How do you cover a greasy protein surface that also carries charged side chains and exposed backbone? That is the problem posed by this largely helical site on a cell wall galactomannoprotein from Aspergillus.

Here is the target: MRPRFSATLILLLGMMGNFGSLLEAKDAPTIIQGMQNLNEKTHVARQSLEGFDGSFIKGLLLARDLFETTKAAEASRKAFEDADPLSYDDVPDILENYHTVRKTIDDALKAVPAKVDSIDSMGVRMFATGLLRNFAADRTAYEKATKAKIPVENHTSIQGPIDSLANSFDDAISLFI

And our starting minibinder, 73 residues long: MEIIDLENITEEQLEELFEAMANVGNDPESREILKSFGFTDEDIEELEKRKREKGGFENPEEFFLVFFRFLKR

Structure prediction before any mutation:
């Protein structure tokens, strides 16, 4: 163990010259990790929504998974907010993850129509409507944060997913009005 | 410390939490279970007040609102 400490120290010292590059790359990996975590939490929440049968316990499990998704969305948004404007080298990977996350969220929202009757039978229509409106507001803040850091020439490639997702939220909310 | 870990919460733990919330004010065991999930004495007193005023199970909207606020902590 102790001989390996010396080798580890030597490796760290040898990498100090690249520390500036590591810090620059740290923004993009942090953003991608946050987006991947948001994608996973959204997928879990979708599975909980699809398994929801109107029972109170499954409703609590769904609420837990939706909350975890909210936390992941906030962390992903903060990773964008805290980053410097992204370099062109990082854009392809970030856009790939961005499109994946948006598709996963859209797919989750499309599972809502099948659950309206279960939500009504539980008597939680107002809670569900308020939650969807809060998620729609969170989405708006998220899109603002991403546009601030993605190069302006790439904004056209994300505008379609932004508009589509806004419509998906509106459609889901309209089921409860 | 036996504070709940949301990533490892089981369905059985959620059932225990639900039963403790539903029985708040009925026995000291429910209060101790709620504390093990991270509810403070002030949280529990507010939950007891809501149950007395709102009838508990008759208002599922209020249960979900309280549960979601607890998750935000």
């Amino acid at each position: 163990m102790r001989p390996r400490f010396s080798a580890t120290l030597i490796l760290l010292l040898g990498m100090m010259g690249n520390f500036g590059s590591l810090l620059e790359a740290k923004d993009a990996p942090t953003i991608i990790q946050g987006m991947q975590n948001l994608n996973e939490k959204t997928h879990v929440a979708r599975q909980s929504l699809e398994g929801f049968d109107g029972s109170f316990i499954k409703g609590l499990l769904l609420a837990r998974d939706l909350f975890e998704t909210t936390k992941a969305a906030e962390a992903s948004r903060k990773a964008f907010e805290d980053a410097d404007p992204l370099s062109y080298d990082d854009v392809p990977d970030i856009l790939e993850n961005y499109h994946t996350v948006r598709k996963t969220i859209d797919d989750a929202l499309k599972a809502v129509p099948a659950k309206v009757d279960s939500i009504d039978s539980m008597g939680v229509r107002m809670f569900a409507t308020g939650l969807l409106r809060n998620f729609a507001a969170d989405r708006t803040a998220y899109e603002k944060a991403t546009k601030a850091k993605i190069p302006v020439e790439n904004h056209t490639s994300i505008q379609g997913p932004i508009d589509s997702l806004a419509n998906s939220f509106d459609d889901a909310i309209s089921l409860f009005i | 410390m036996e504070i709940i870990d949301l990533e490892n919460i089981t369905e059985e733990q959620l059932e225990e939490l639900f039963e403790a919330m539903a029985n708040v004010g009925n026995d000291p065991e429910s209060r101790e279970i709620l504390k093990s999930f991270g509810f403070t004495d002030e949280d529990i007193e507010e939950l007891e007040k809501r149950k007395r005023e709102k009838g508990g199970f008759e208002n599922p909207e209020e249960f979900f609102l309280v549960f979601f606020r607890f998750l935000k902590r």

The binder meets the site with its first and fourth helices. Every structure and outcome we discuss is a computed prediction, and none is a laboratory measurement.

## Step 1: Positions 61 and 72

We begin with E61Y/K72Y, and predicted affinity is lower. The binder's Glu61 had hydrogen-bonded to the backbone of target Arg125, Met126 and Phe127, while its Lys72 lay against target Phe67. Losing that carboxylate may matter, but the variant cannot be placed reliably. We keep the starting design.

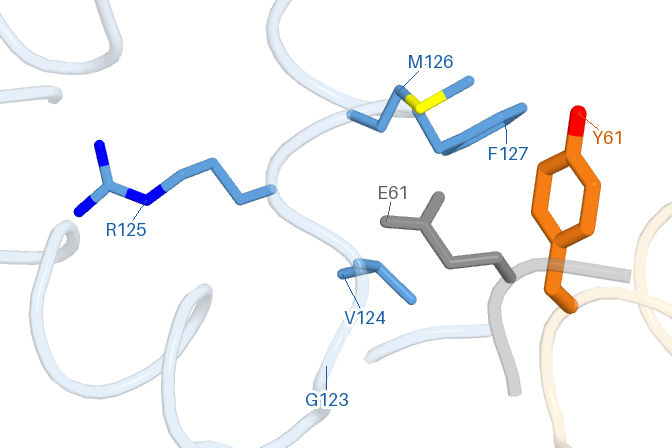
E61Y beside target residues Gly123 to Phe127, with the old side chain gray, the new one orange and the target's residues blue. Throughout, dashed lines are the polar contacts of just the one model drawn; the text follows the consensus of the predictions, so the two can differ.

## Step 2: Positions 11, 18 and 64

E11Y/F18N/F64H gives a poorer predicted binder, which we drop. Originally, binder Glu11 touches target Ile57 and Leu61, binder Phe18 meets target Phe56, and binder Phe64 nestles among target Phe56, Leu60, Met122 and Phe127. Histidine may be too polar for that pocket, though three swaps and an uncertain pose leave the cause open.

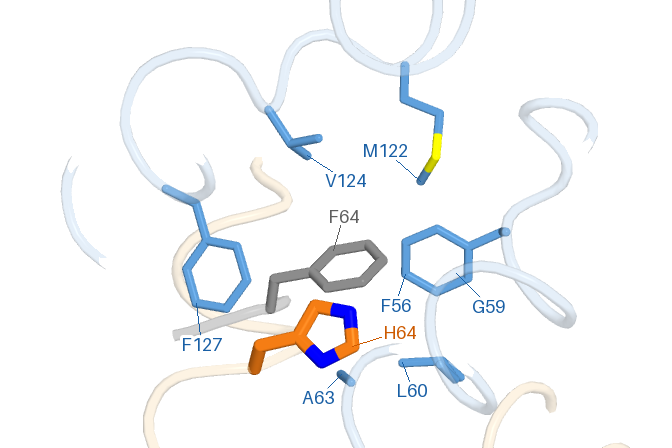
F64H, laid onto the earlier pose, among target Phe56, Leu60, Met122 and Phe127.

## Step 3: Positions 15 and 18

With E15Q/F18A, the modelled interface improves, and both swaps stay. Binder Gln15 only grazes target Ile57, where glutamate had packed, and binder Ala18 still reaches target Phe56. These contacts don't explain the gain.

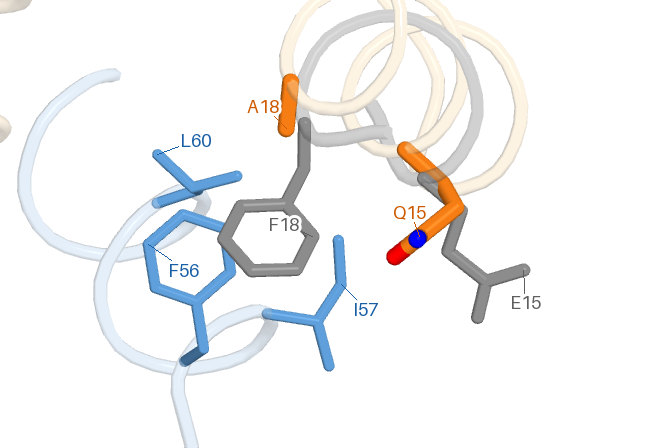
F18A and E15Q near target Phe56, Ile57 and Leu60.

## Step 4: Positions 22 and 65

A22Q/L65V is predicted to stabilize the complex, so we carry it forward. Binder Gln22 reaches target Phe56, which alanine did not, while the smaller Val65 keeps contact with target Phe127. The binder's Met21 also settles against target Phe56 and Leu60, and its Pro60 against target Met122. Fuller coverage of this nonpolar patch may be what helps.

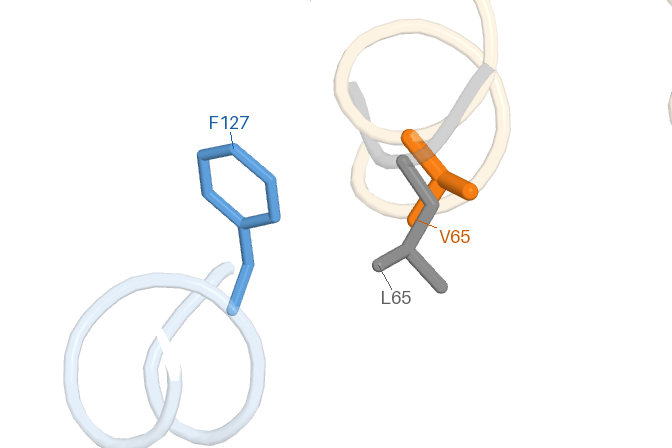
L65V beside target Phe127.

## Step 5: Position 7

E7R leaves predicted affinity about the same and is not kept. In a binder loop, Glu7 lies against the target's similarly charged Glu68. Arginine keeps that contact but approaches target Lys71, perhaps trading one repulsion for another.

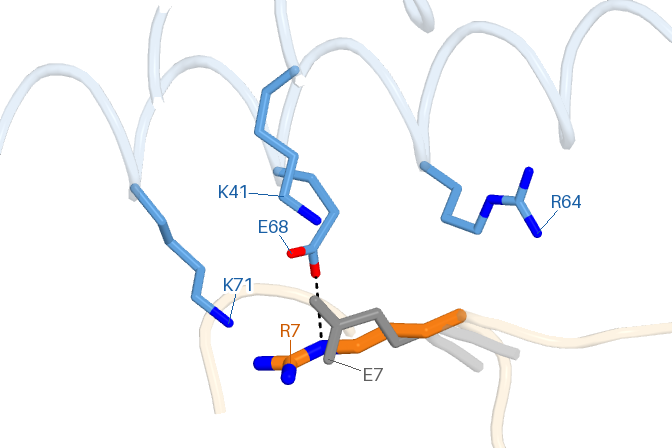
E7R with target Lys41, Arg64, Glu68 and Lys71.

## Step 6: Positions 60 and 67

After P60I/F67V, predicted affinity is far lower, and we discard both. Binder Pro60 had rested on target Met122, and binder Phe67 on target Leu60 and Ala63. Valine may be too short to replace that ring, but there is no dependable pose to inspect.

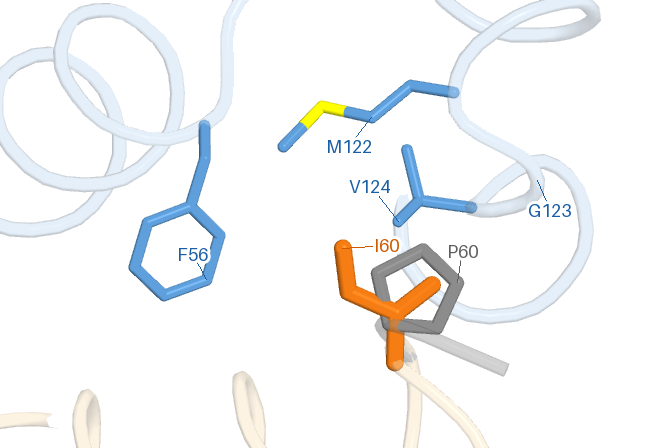
P60I near target Phe56, Met122 and Val124.

## Step 7: Position 68

F68W makes a better predicted binder, now the best design so far. Phenylalanine on the fourth helix already met target Ala63, Phe67, Phe127 and Leu131. Tryptophan keeps these and extends to target Leu66, Thr70 and Phe135. This swap comes alone, so it earns the credit, probably by filling spare hydrophobic space.

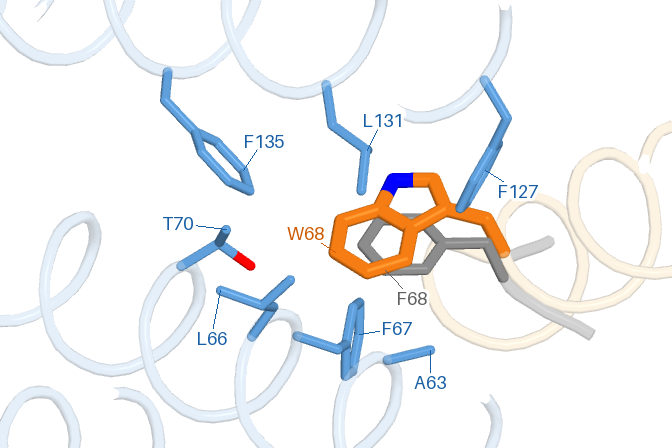
F68W among target Leu66, Phe67, Thr70, Phe127, Leu131 and Phe135.

## Step 8: Positions 68 and 72

With W68V/K72V, the modelled interface deteriorates sharply, so neither stays. Of tryptophan's whole pocket, binder Val68 reaches only target Phe127. Binder Val72 merely brushes target Phe67, where lysine had packed, and binder Phe64 loses target Ala63. An emptied pocket seems the likeliest cause.

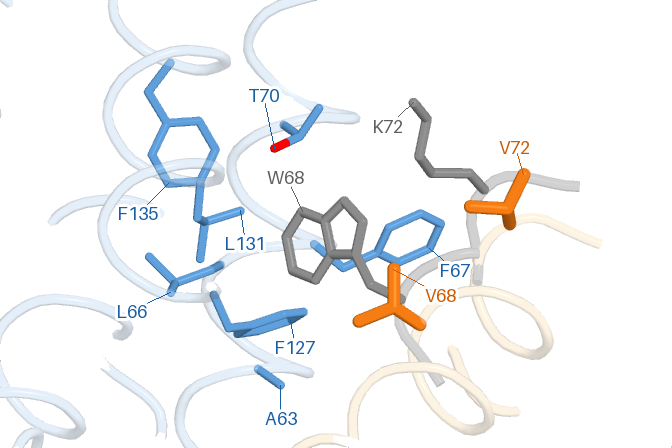
W68V and K72V with target Phe67, Phe127, Leu131 and Phe135.

## Step 9: Position 61

E61W is predicted to destabilize the complex, and we keep glutamate. Binder Glu61 hydrogen-bonds to the backbone of target Met126 and Phe127; tryptophan loses those bonds and only skims the surface. A new salt bridge from binder Glu11 to target Lys58 fails to compensate. As in step 1, this backbone seems to prefer a carboxylate to a ring.

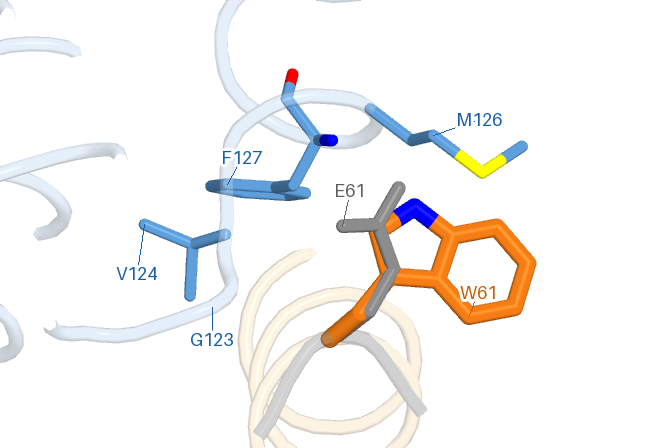
E61W near target Val124, Met126 and Phe127, with the old binder laid onto the new pose.

## Step 10: Positions 60 and 63

P60Y/F63L yields a far better predicted binder, and we adopt both. Binder Pro60 had only light contact with target Met122 and Val124. Tyrosine lies against target Phe56 and Met122, and its backbone hydrogen-bonds to that of Met122. Proline lacks a backbone NH, which plausibly explains the new bond. Meanwhile, binder Leu63 keeps target Phe56 but gives up Leu60. We cannot divide the credit between the swaps.

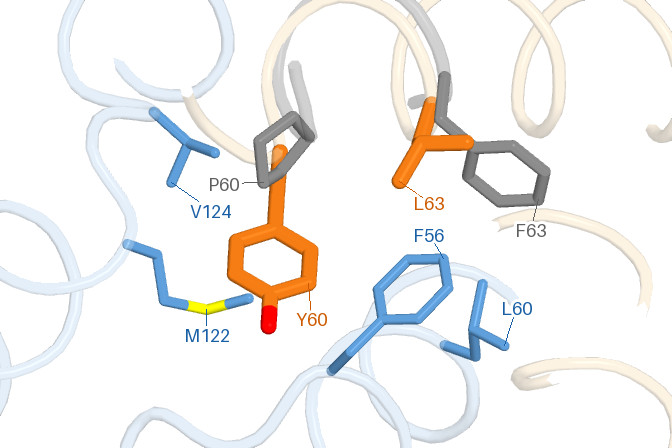
P60Y and F63L with target Phe56, Leu60, Met122 and Val124.

## Step 11: Positions 64 and 71

For F64R/L71Y, predicted affinity is much lower, and the pair is dropped. Binder Phe64 had filled its nonpolar pocket, while binder Leu71 leaned on target Phe67. Burying arginine's charge is probably costly, though no trustworthy pose emerges and tyrosine may contribute.

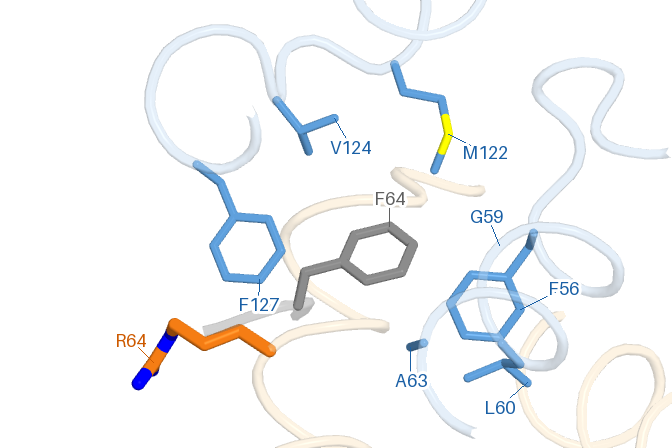
F64R among target Phe56, Leu60, Met122 and Phe127.

## Step 12: Positions 9, 59 and 67

I9D/N59I/F67H is predicted to destabilize the complex severely, so we set it aside. In the binder's loops, Ile9 had grazed target Arg64 and Asn59 had met target Gly123. Binder Phe67 had covered target Leu60 and Ala63. The new placement is uncertain, but as in step 6, losing that hydrophobic ring is a suspect.

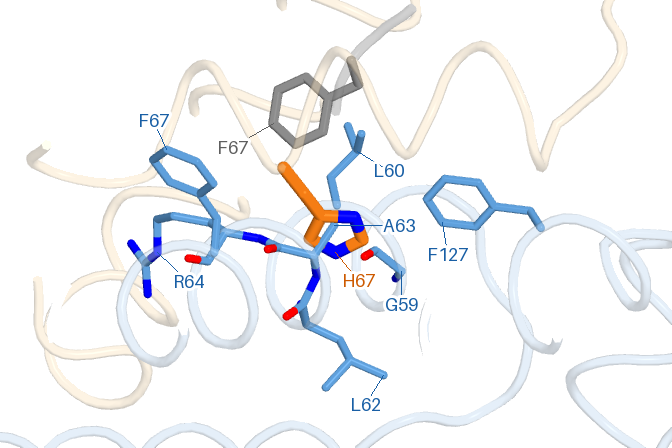
F67H, laid onto the earlier pose, near target Leu60, Ala63 and Arg64.

## Step 13: Positions 9 and 60

I9A/Y60L produces a poorer predicted binder and is not kept. Binder Ala9 gains a backbone hydrogen bond to target Arg64, and binder Leu60 retains tyrosine's partners and backbone bond. Those contacts don't explain the decline, although binder Leu14 does lose target Ile57 and Leu60.

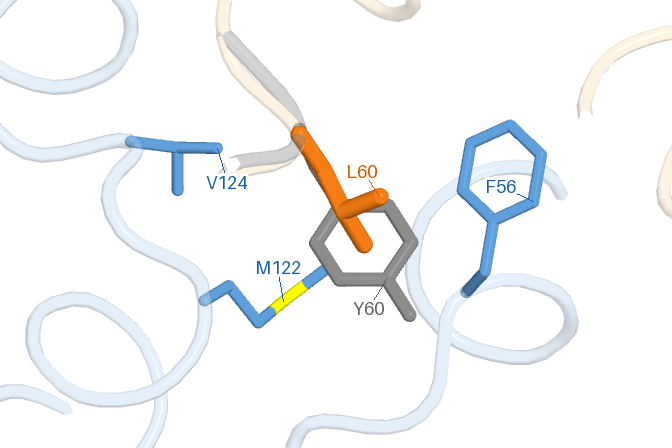
Y60L beside target Phe56, Met122 and Val124.

## Step 14: Positions 6 and 60

Under L6W/Y60V, the modelled interface deteriorates greatly, and we keep neither. Binder Trp6 preserves leucine's backbone hydrogen bond to target Arg64. Binder Val60 still touches target Met122, but loses both the bond to it and contact with target Phe56. A short, beta-branched residue may fit this helix start badly.

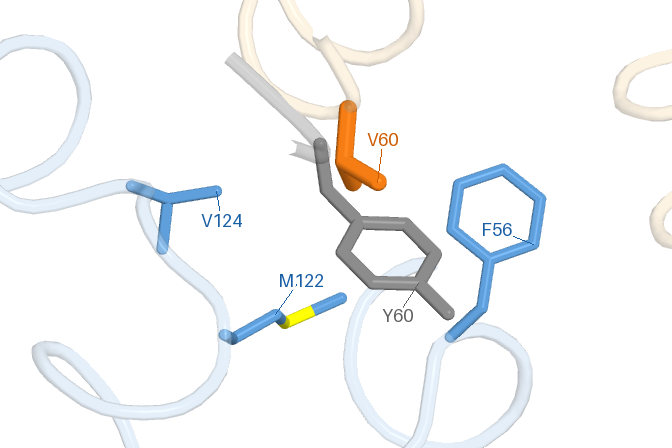
Y60V beside target Phe56, Met122 and Val124.

## Step 15: Position 60

With Y60W alone, predicted affinity is lower, so tyrosine stays. Tryptophan meets the same target residues, Phe56 and Met122, and keeps the backbone bond. The contacts offer no explanation; perhaps the larger ring fits less comfortably.

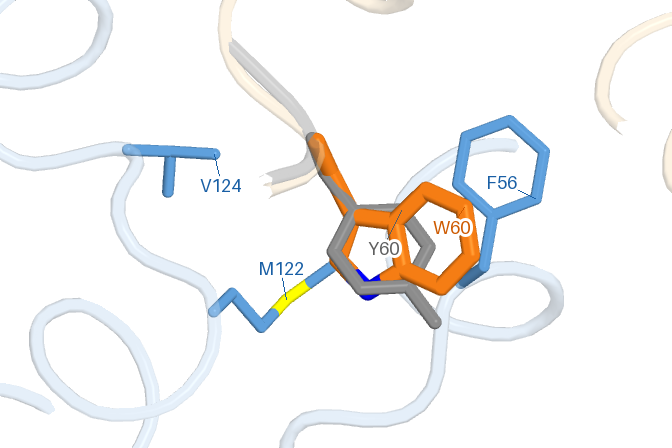
Y60W beside target Phe56, Met122 and Val124.

## Step 16: Positions 7, 15 and 62

With E7R/Q15I/E62D, predicted affinity is higher, and all three stay. Binder Glu7 had been brushing target Arg64; arginine instead lies against the oppositely charged target Glu68. Binder Ile15 offers target Ile57 a greasier partner than glutamine, while binder position 62 makes no lasting contact either way. E7R alone made no clear difference earlier, so the gain may depend on its companions or the changed background.

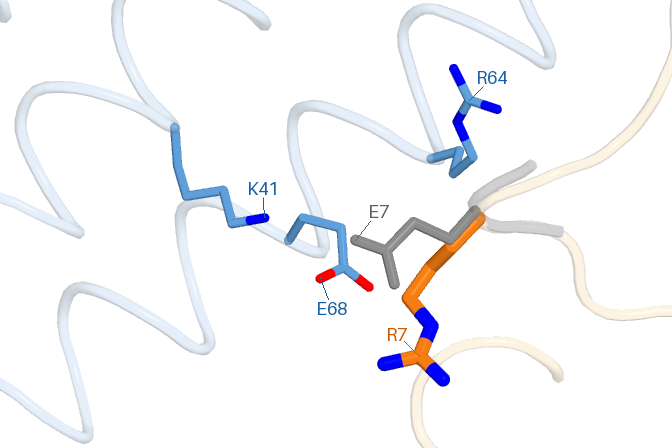
E7R with target Lys41, Arg64 and Glu68.

## What this target wants

Step 16 gives the overall best design, a far better predicted binder than the start. It carries E7R/E15I/F18A/A22Q/P60Y/E62D/F63L/L65V/F68W.

Its sequence is: MEIIDLRNITEEQLIELAEAMQNVGNDPESREILKSFGFTDEDIEELEKRKREKGGFENYEDLFVVFWRFLKR

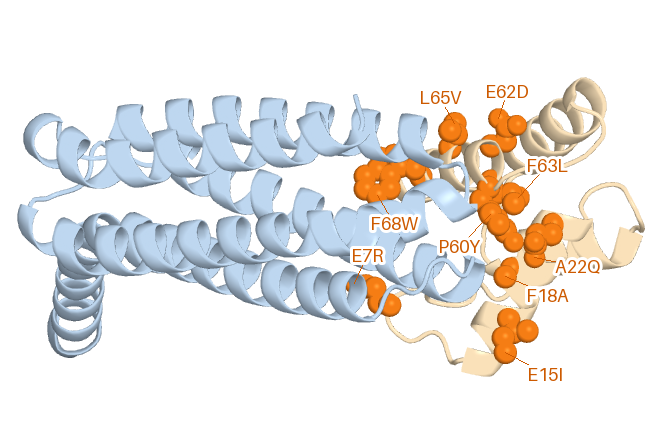
The final complex, with the target pale blue, the binder pale orange and side chains that differ from the start as orange spheres.

The predictions favor an interface carried by the binder's fourth helix. Single swaps support tryptophan at 68, reaching toward target Phe135; glutamate at 61, bonding to the backbone around target Phe127; and tyrosine over tryptophan at 60, beside target Phe56 and Met122. Combined swaps suggest keeping phenylalanine at binder positions 64 and 67, with the first helix covering target Phe56 and Ile57.

They disfavor bulky rings at binder position 61 and, with less certain attribution, polar or charged residues at 64 and 67, leucine at 60, and valine at 60, 67 or 68. What they reward is hydrophobic bulk sized to each pocket, with hydrogen-bond partners for the backbone alongside.